Side-chain substitutions in a minibinder against a Paenibacillus histidine phosphatase family protein

Target sequence: MRSIGLVRHFRVVVRRPKRAWLTAEQFNAWMDLYDYADIEPADFDPNGQEWDECISSDLPRAAATAGGIFSGTVRYTDKLREIKFAAVNLPGVRLHYNLWLLLGRLAWYFGHRSQPEGRQATEHRAREVADLLQTEYSAANVLTVTHGAFMQVLVKELRTRGYKGSRILHPRNGKLYLFQFEGD

Starting binder sequence: DDDDDDDDDEKSRRVNEAIERYKAAIRRAYLEGDDPKAFRLGFELYDYITDLLGGDFDAFQDIVDVLL

In silico complex, binder last:
């Protein structure tokens, strides 16, 4: 009996900047502000299923979500954190928030030194999480509370291991995505 | 692929296809040691995605936040 339920934390209350022209430092400051912002609690649909265990990212937005959707003891790990993110190194330049975001994500993908965590490191973390789920939680239906970008990397790893679940183009906040290992 | 997200899924797919094409060009720029070219290609991609999404700031962020 084994289901992995992936959940992206509830929406945070802090609004990302509008079309503001930001330096790299200002962009990074917004990333820090977002990391510790409060969440907007919402309804959670457990998909008609009982959940035996819950593991969660230790970032406040995920921990608060886990506490709101699971009534038992939540176990925390920094392996479920969102991909660490920083502005690319363009000194003296002001860019729109969305442009910093795009450039940084591309830099993450190519492992550019501007990013505190590159794609290979993120994939390694995802493998560590998948190992944990398959060993310590192998006999449980486990809620796994994490973040949007990391969820995508974790889903790729789970599928490589033979898990089946719905396709996720855009992980929605507070939505349950069910994954089950079936020998196909 | 569920439900009332069909228009958003189509836009996401078109954005992802453009990103994949630009990844190849950006990879080549980095291999050539041409960081300025890689950034310029990123600016072009930014403009393309912005136009595709009709200037929808939030849609841009939602798609790029989960870009692989």
């Amino acid at each position: 009996m084994r289901s992995i339920g992936l959940v992206r934390h509830f929406r945070v209350v802090v609004r990302r900047p509008k079309r503001a022209w930001l330096t790299a430092e200002q962009f990074n400051a917004w990333m820090d502000l977002y990391d510790y912002a409060d969440i907007e609690p919402a309804d959670f649909d457990p998909n008609g299923q009982e959940w035996d265990e819950c593991i969660s990212s230790d970032l406040p937005r995920a921990a608060a979500t886990a506490g709101g959707i699971f009534s038992g003891t939540v176990r925390y790990t920094d392996k479920l954190r969102e991909i660490k993110f920083a502005a690319v190194n363009l000194p003296g330049v002001r860019l729109h928030y969305n442009l910093w975001l795009l450039l940084g994500r591309l830099a993450w993908y190519f492992g550019h030194r501007s990013q505190p965590e590159g794609r290979q490191a993120t994939e390694h973390r995802a493998r560590e999480v998948a190992d944990l789920l398959q060993t310590e939680y192998s006999a449980a239906n486990v809620l796994t509370v994490t973040h949007g970008a990391f969820m995508q990397v974790l889903v790729k790893e789970l599928r490589t291991r033979g898990y089946k679940g719905s396709r996720i183009l855009h992980p929605r906040n507070g939505k349950l995505y069910l994954f089950q290992f079936e020998g196909d | 692929d569920d439900d009332d997200d069909d228009d958003d899924d189509e836009k996401s797919r078109r954005v992802n296809e453009a990103i994949e094409r630009y990844k190849a060009a950006i990879r080549r720029a980095y291999l050539e040691g041409d960081d300025p070219k890689a950034f310029r290609l990123g600016f072009e991609l930014y403009d393309y995605i912005t136009d595709l999404l009709g200037g929808d700031f939030d849609a841009f962020q939602d798609i790029v936040d989960v870009l692989l």

The site on the target centres on a hydrophobic helical surface formed by Leu99, Leu101, Leu102, Leu103, Leu106 and Phe110, with Arg16, Arg105, His170 and Arg172 nearby. The 68-residue binder meets it with three helices. All structures and binding outcomes are computed, and none is measured. Each step modifies the best design so far and is compared with it. Substituted positions belong to the binder, and the residues they contact belong to the target.

Step 1, I26R+F43L, replaces Ile26, which packs against Leu106 and Phe110, and Phe43, which lies against Leu99 and Leu103. The variant's predicted affinity is far lower. No reliable bound arrangement emerges. A charge on a hydrophobic patch and a smaller side chain at 43 could each be responsible.

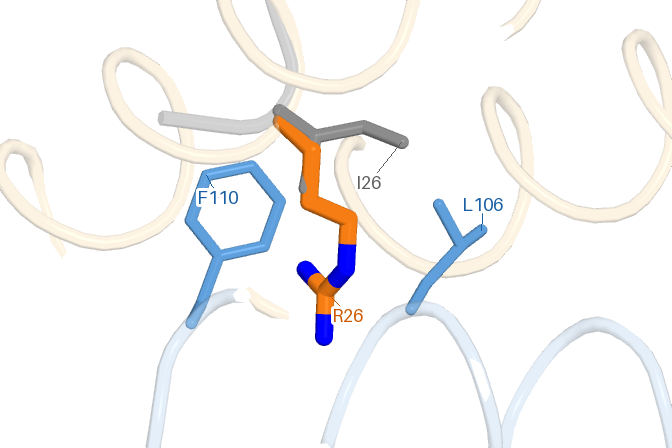
I26R, overlaid on the earlier pose near Leu106 and Phe110, with the old side chain gray, the new one orange and target residues blue. Each close-up shows one of several predicted models, with close polar atoms joined by dashes; the text follows the consensus of the predictions, so the two can differ.

Step 2, Y30L+Y46Q+D65E, alters Tyr30, which contacts Phe110 and His112; Tyr46, which contacts Asn98 and Leu99; and Asp65, which forms a salt bridge with Arg16 and a backbone hydrogen bond to Arg105. The modelled hold on the target loosens greatly. The binder finds no dependable placement, possibly because two packing rings disappear at once.

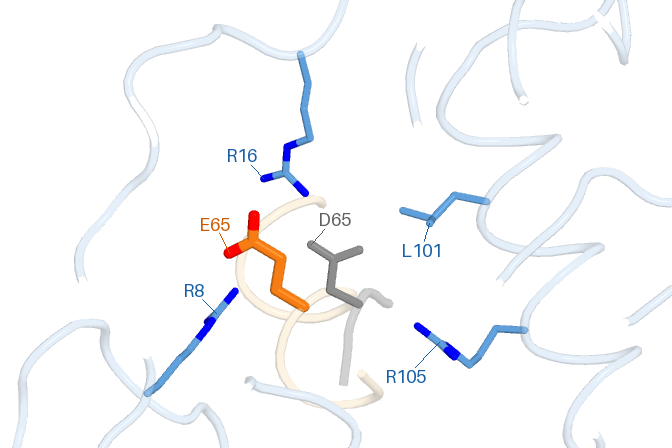
D65E, overlaid on the earlier pose near Arg16 and Arg105.

Step 3, D1N+F57E, changes Asp1, which has no steady contact, and Phe57, which rests on Lys18 and Arg19 and has a backbone hydrogen bond to Asn98. The binder likely ranks alongside the best design so far. Glu57 packs against and hydrogen-bonds to His96, perhaps offsetting the lost contacts.

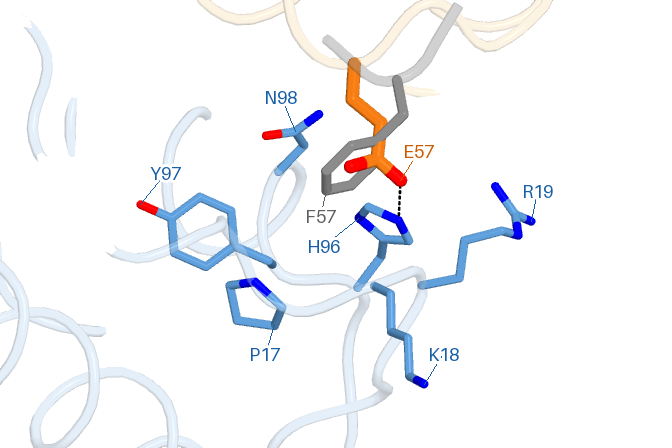
F57E with Lys18, Arg19, His96 and Asn98.

Step 4, D1N+L45E+F60I, combines the same Asp1 change with replacements of Leu45, which touches Leu102, and Phe60, which touches Asn98 and Leu102. The computed complex appears much less stable. Its arrangement is uncertain; a carboxylate beside Leu102 and the missing ring are both plausible causes.

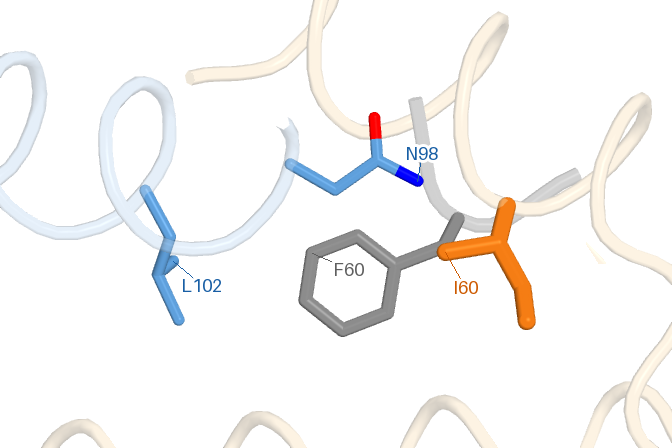
F60I with Asn98 and Leu102.

Step 5, I63P+D65Q, replaces Ile63, which grazes His170, and Asp65, the salt-bridge partner of Arg16. Predicted affinity falls. Pro63 meets Asn98 and Gln65 makes only glancing contacts, while the binder's Phe60 loses its packing and Gln61 its hydrogen bond to Asn98. Proline may distort the third helix, although its effect is not isolated.

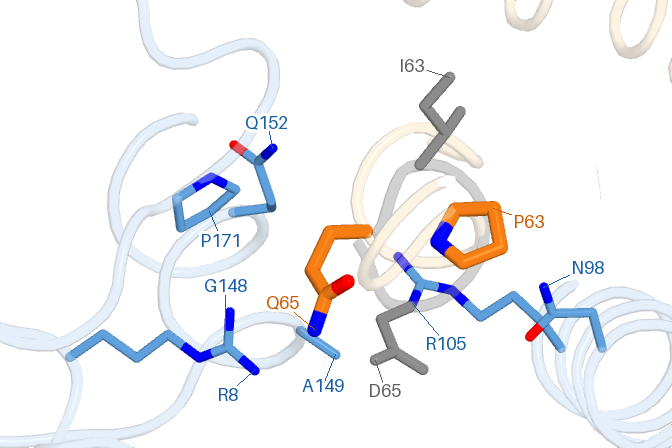
I63P and D65Q with Asn98, Arg105 and Gln152.

Step 6, I26K+D65N, revisits Ile26, on Leu106 and Phe110, and Asp65, beside Arg16. The binder's hold is expected to loosen sharply. No trustworthy pose results. Both variants with a positive charge at 26 fare badly, suggesting a need for a nonpolar residue, though each carries another substitution.

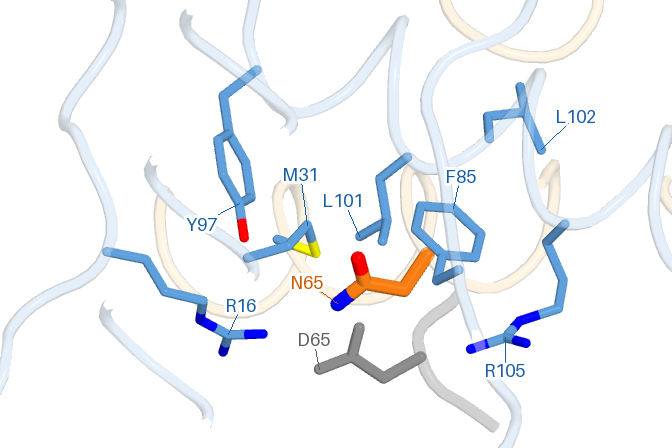
D65N, overlaid on the earlier pose near Arg16, Leu101 and Arg105.

Step 7, F39L+D65S, changes Phe39, which packs against Val88 and Leu90, and again the salt-bridging Asp65. In predicted binding, the variant ranks about level with the best design so far. Leu39 shifts to Leu103, and Ser65 touches Leu101 while keeping the backbone bond to Arg105. The Arg16 salt bridge thus seems dispensable.

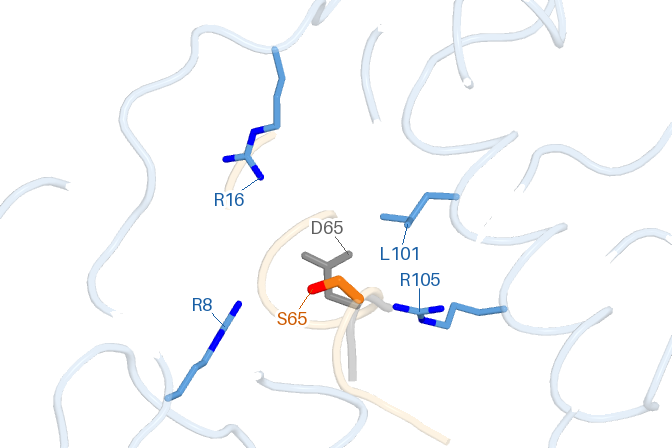
D65S with Arg16, Leu101 and Arg105.

Step 8, F60L, removes the ring lying against Asn98 and Leu102. The modelled complex appears less stable. Leu60 keeps only the Asn98 contact, and the binder's Gln61 loses its hydrogen bond to that residue. The larger ring probably helps seat the third helix.

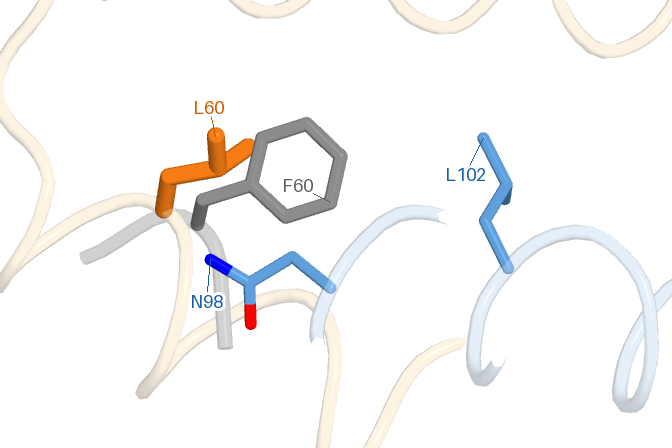
F60L with Asn98 and Leu102.

Step 9, V64M, replaces a valine that packs against Leu101 and Leu102. Predicted affinity is higher, and the substitution is carried forward. Met64 keeps both contacts and adds a backbone hydrogen bond to Arg105. The binder's Asp65 gains a main-chain bond with Ala149 and Val66 reaches His170, though Phe60 leaves Leu102. A longer, flexible side chain may fit these leucines better.

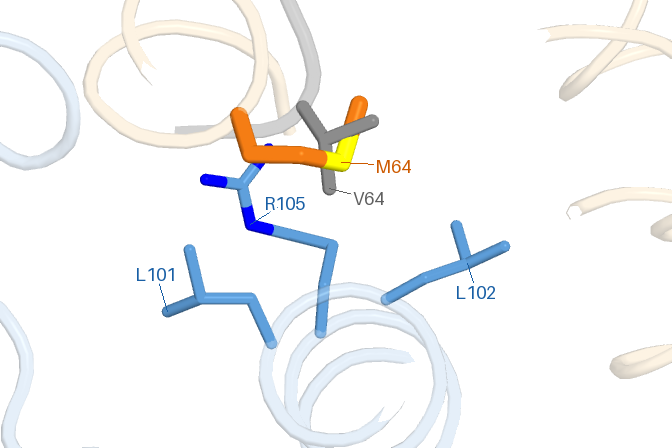
V64M with Leu101, Leu102 and Arg105.

Step 10, D5G, removes an aspartate that holds Arg172 through a salt bridge and a backbone hydrogen bond. The computed hold is essentially unchanged. Gly5 only brushes Arg172, and the binder's Asp9 also loses its salt bridge there, so these ion pairs apparently contribute little.

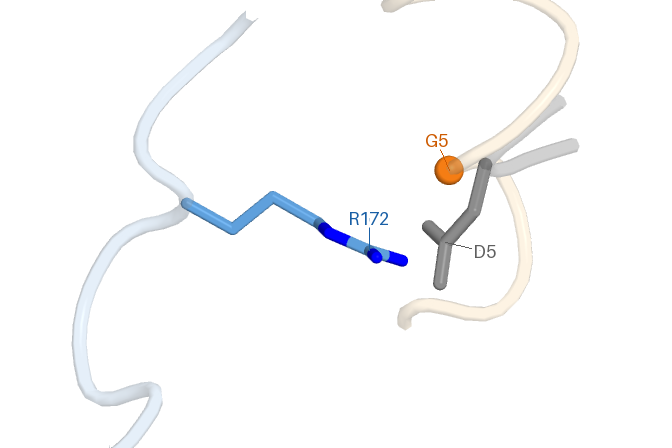
D5G with Arg172.

Step 11, D5R, reverses the charge of the same Arg172 partner. The variant likely ranks alongside the best design so far as a binder. Arg5 keeps the backbone bond and packs against Arg172 despite their like charges, again suggesting that charge matters little here.

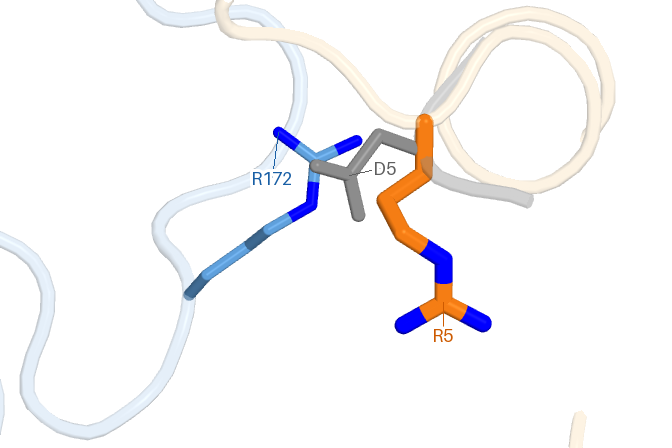
D5R with Arg172.

Step 12, Q61R+M64F, alters Gln61, which hydrogen-bonds to Arg16 and Asn98 and packs against Arg16 and Tyr97, and Met64, on Leu101 and Leu102. The predicted complex is far less stable. Both new residues keep the packing, but Arg61 loses those hydrogen bonds and sits near the like-charged Arg16, while Phe64 loses the backbone bond to Arg105. Repulsion or a poorly fitting ring could be the cause.

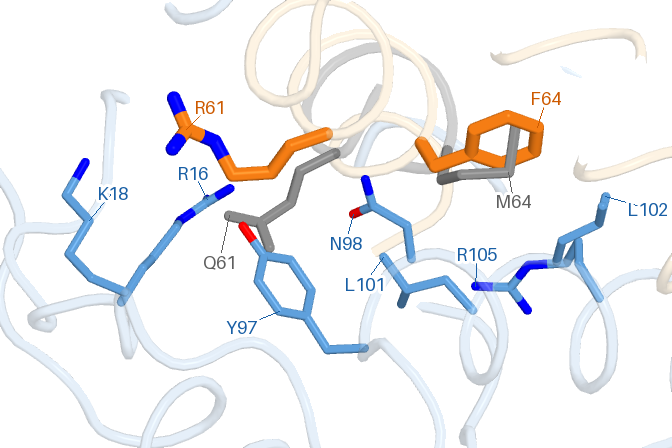
Q61R and M64F with Arg16, Tyr97, Leu101 and Leu102.

Step 13, Y46S, shortens a tyrosine that now hydrogen-bonds to His96 and packs against Asn98 and Leu99. Computed affinity drops steeply. Ser46 reaches only Leu99, and the binder's Phe43 and Ile49 lose Leu103 and Leu102, respectively. The ring probably supports packing along the second helix, consistent with the result of the Y46Q combination.

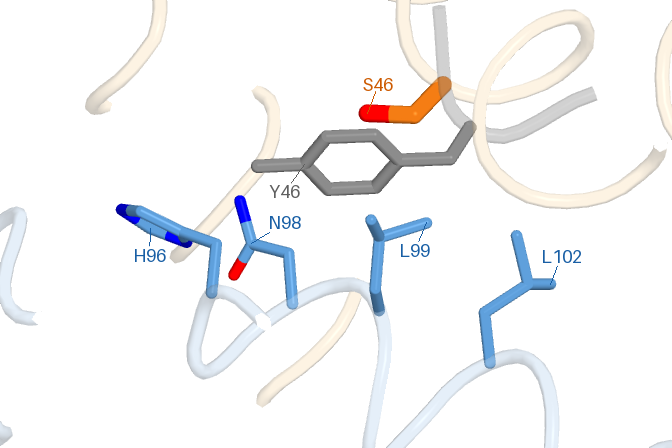
Y46S with His96, Asn98, Leu99 and Leu102.

Step 14, D8M+Q61R, changes Asp8, which lightly touches His170 and Arg172, and Gln61, bonded to Arg16 and Asn98. The modelled hold tightens, and both substitutions are retained. Met8 packs against His170, and Arg61 against Arg16, Tyr97 and Leu101. Added packing may outweigh the repulsion from Arg16, but neither change can be credited alone. Because Arg61 is tolerated here, Phe64 becomes the likelier liability in step 12.

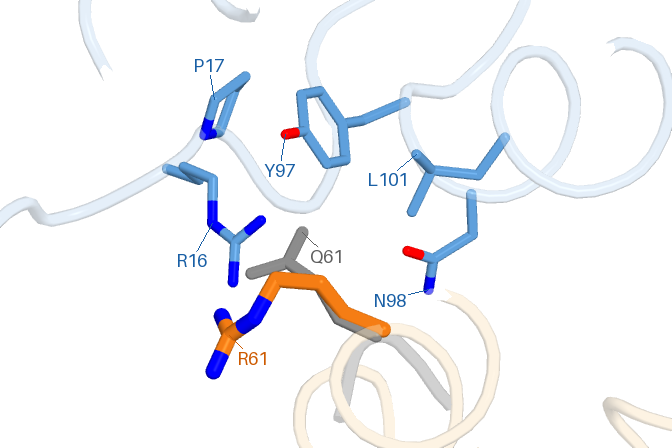
Q61R with Arg16, Tyr97 and Leu101.

Step 15, F39Y+F43Y+M64W, enlarges Phe39, on Val88 and Leu90; Phe43, on Leu95, Leu99 and Leu103; and Met64, on Leu101 and Leu102. As a binder, the variant is predicted to rank far below the best design so far. Tyr39 keeps its partners, but Tyr43 retains only Leu99. Trp64 adds packing against Arg105 and a hydrogen bond to the Leu101 backbone, while the first helix loses bonds to His170 and Arg172. A hydroxyl among leucines may be costly, or the bulky indole may displace the binder.

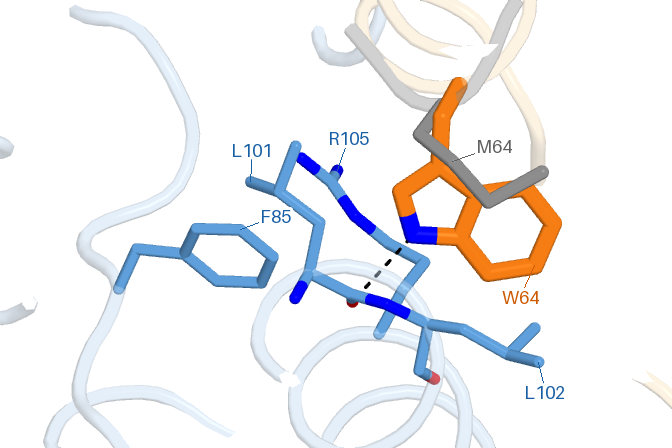
M64W with Phe85, Leu101, Leu102 and Arg105.

Step 16, I26L+D65L+L67I, replaces Ile26, on Leu106 and Phe110; Asp65, paired with Arg16; and Leu67, on Arg105. The computed complex appears more stable, and all three are kept. Leu26 preserves both contacts, Leu65 packs against Tyr34, and Ile67 only skims Arg105 and Ala149. The binder's Tyr30, Asp35 and Phe43 gain Ala107, His112 and Leu90, respectively. Trading a salt bridge for nonpolar packing may help, though the contributions cannot be separated.

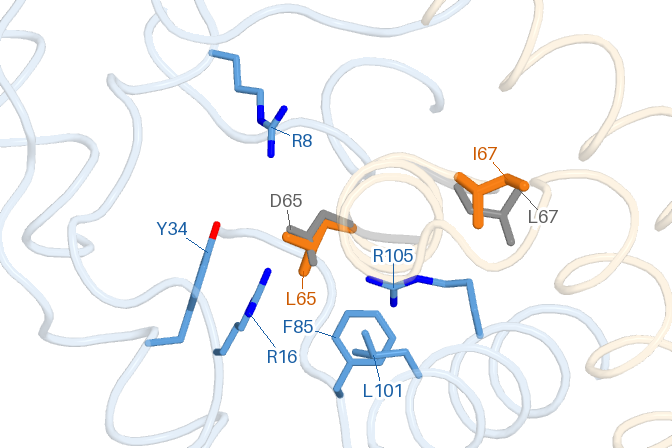
D65L and L67I with Arg16, Tyr34 and Arg105.

The best design overall carries D8M+I26L+Q61R+V64M+D65L+L67I. It is predicted to bind far better than the starting design, and its interface is modelled with confidence.

Final binder sequence: DDDDDDDMDEKSRRVNEAIERYKAALRRAYLEGDDPKAFRLGFELYDYITDLLGGDFDAFRDIMLVIL

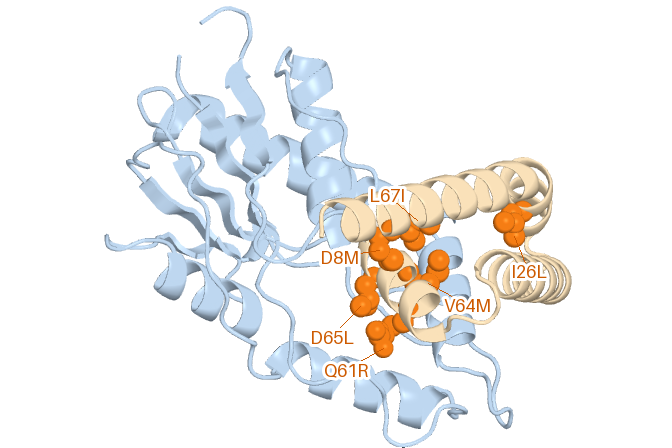
The final complex, with the target pale blue, the binder pale orange and side chains that differ from the start as orange spheres.

The predictions favor a binder that covers the target's leucine-rich helix with well-fitted, largely nonpolar side chains. Single substitutions give the clearest evidence, favoring Tyr46 against His96, Asn98 and Leu99, Phe60 beside Asn98, and flexible Met64 on Leu101 and Leu102. Combined substitutions point less firmly to leucine or isoleucine at 26, Tyr30 by Phe110, Phe43 and Leu45 among the target's leucines, Met8 on His170, Arg61 on Tyr97 and Leu65 on Tyr34. The predictions disfavor shrinking residue 46 or 60 and, more tentatively, charges at 26 or 45, a hydroxyl at 43, proline at 63 and aromatic rings at 64. Positions 5 and 57 appear tolerant, and salt bridges from Asp5 and Asp65 seem less important than close packing.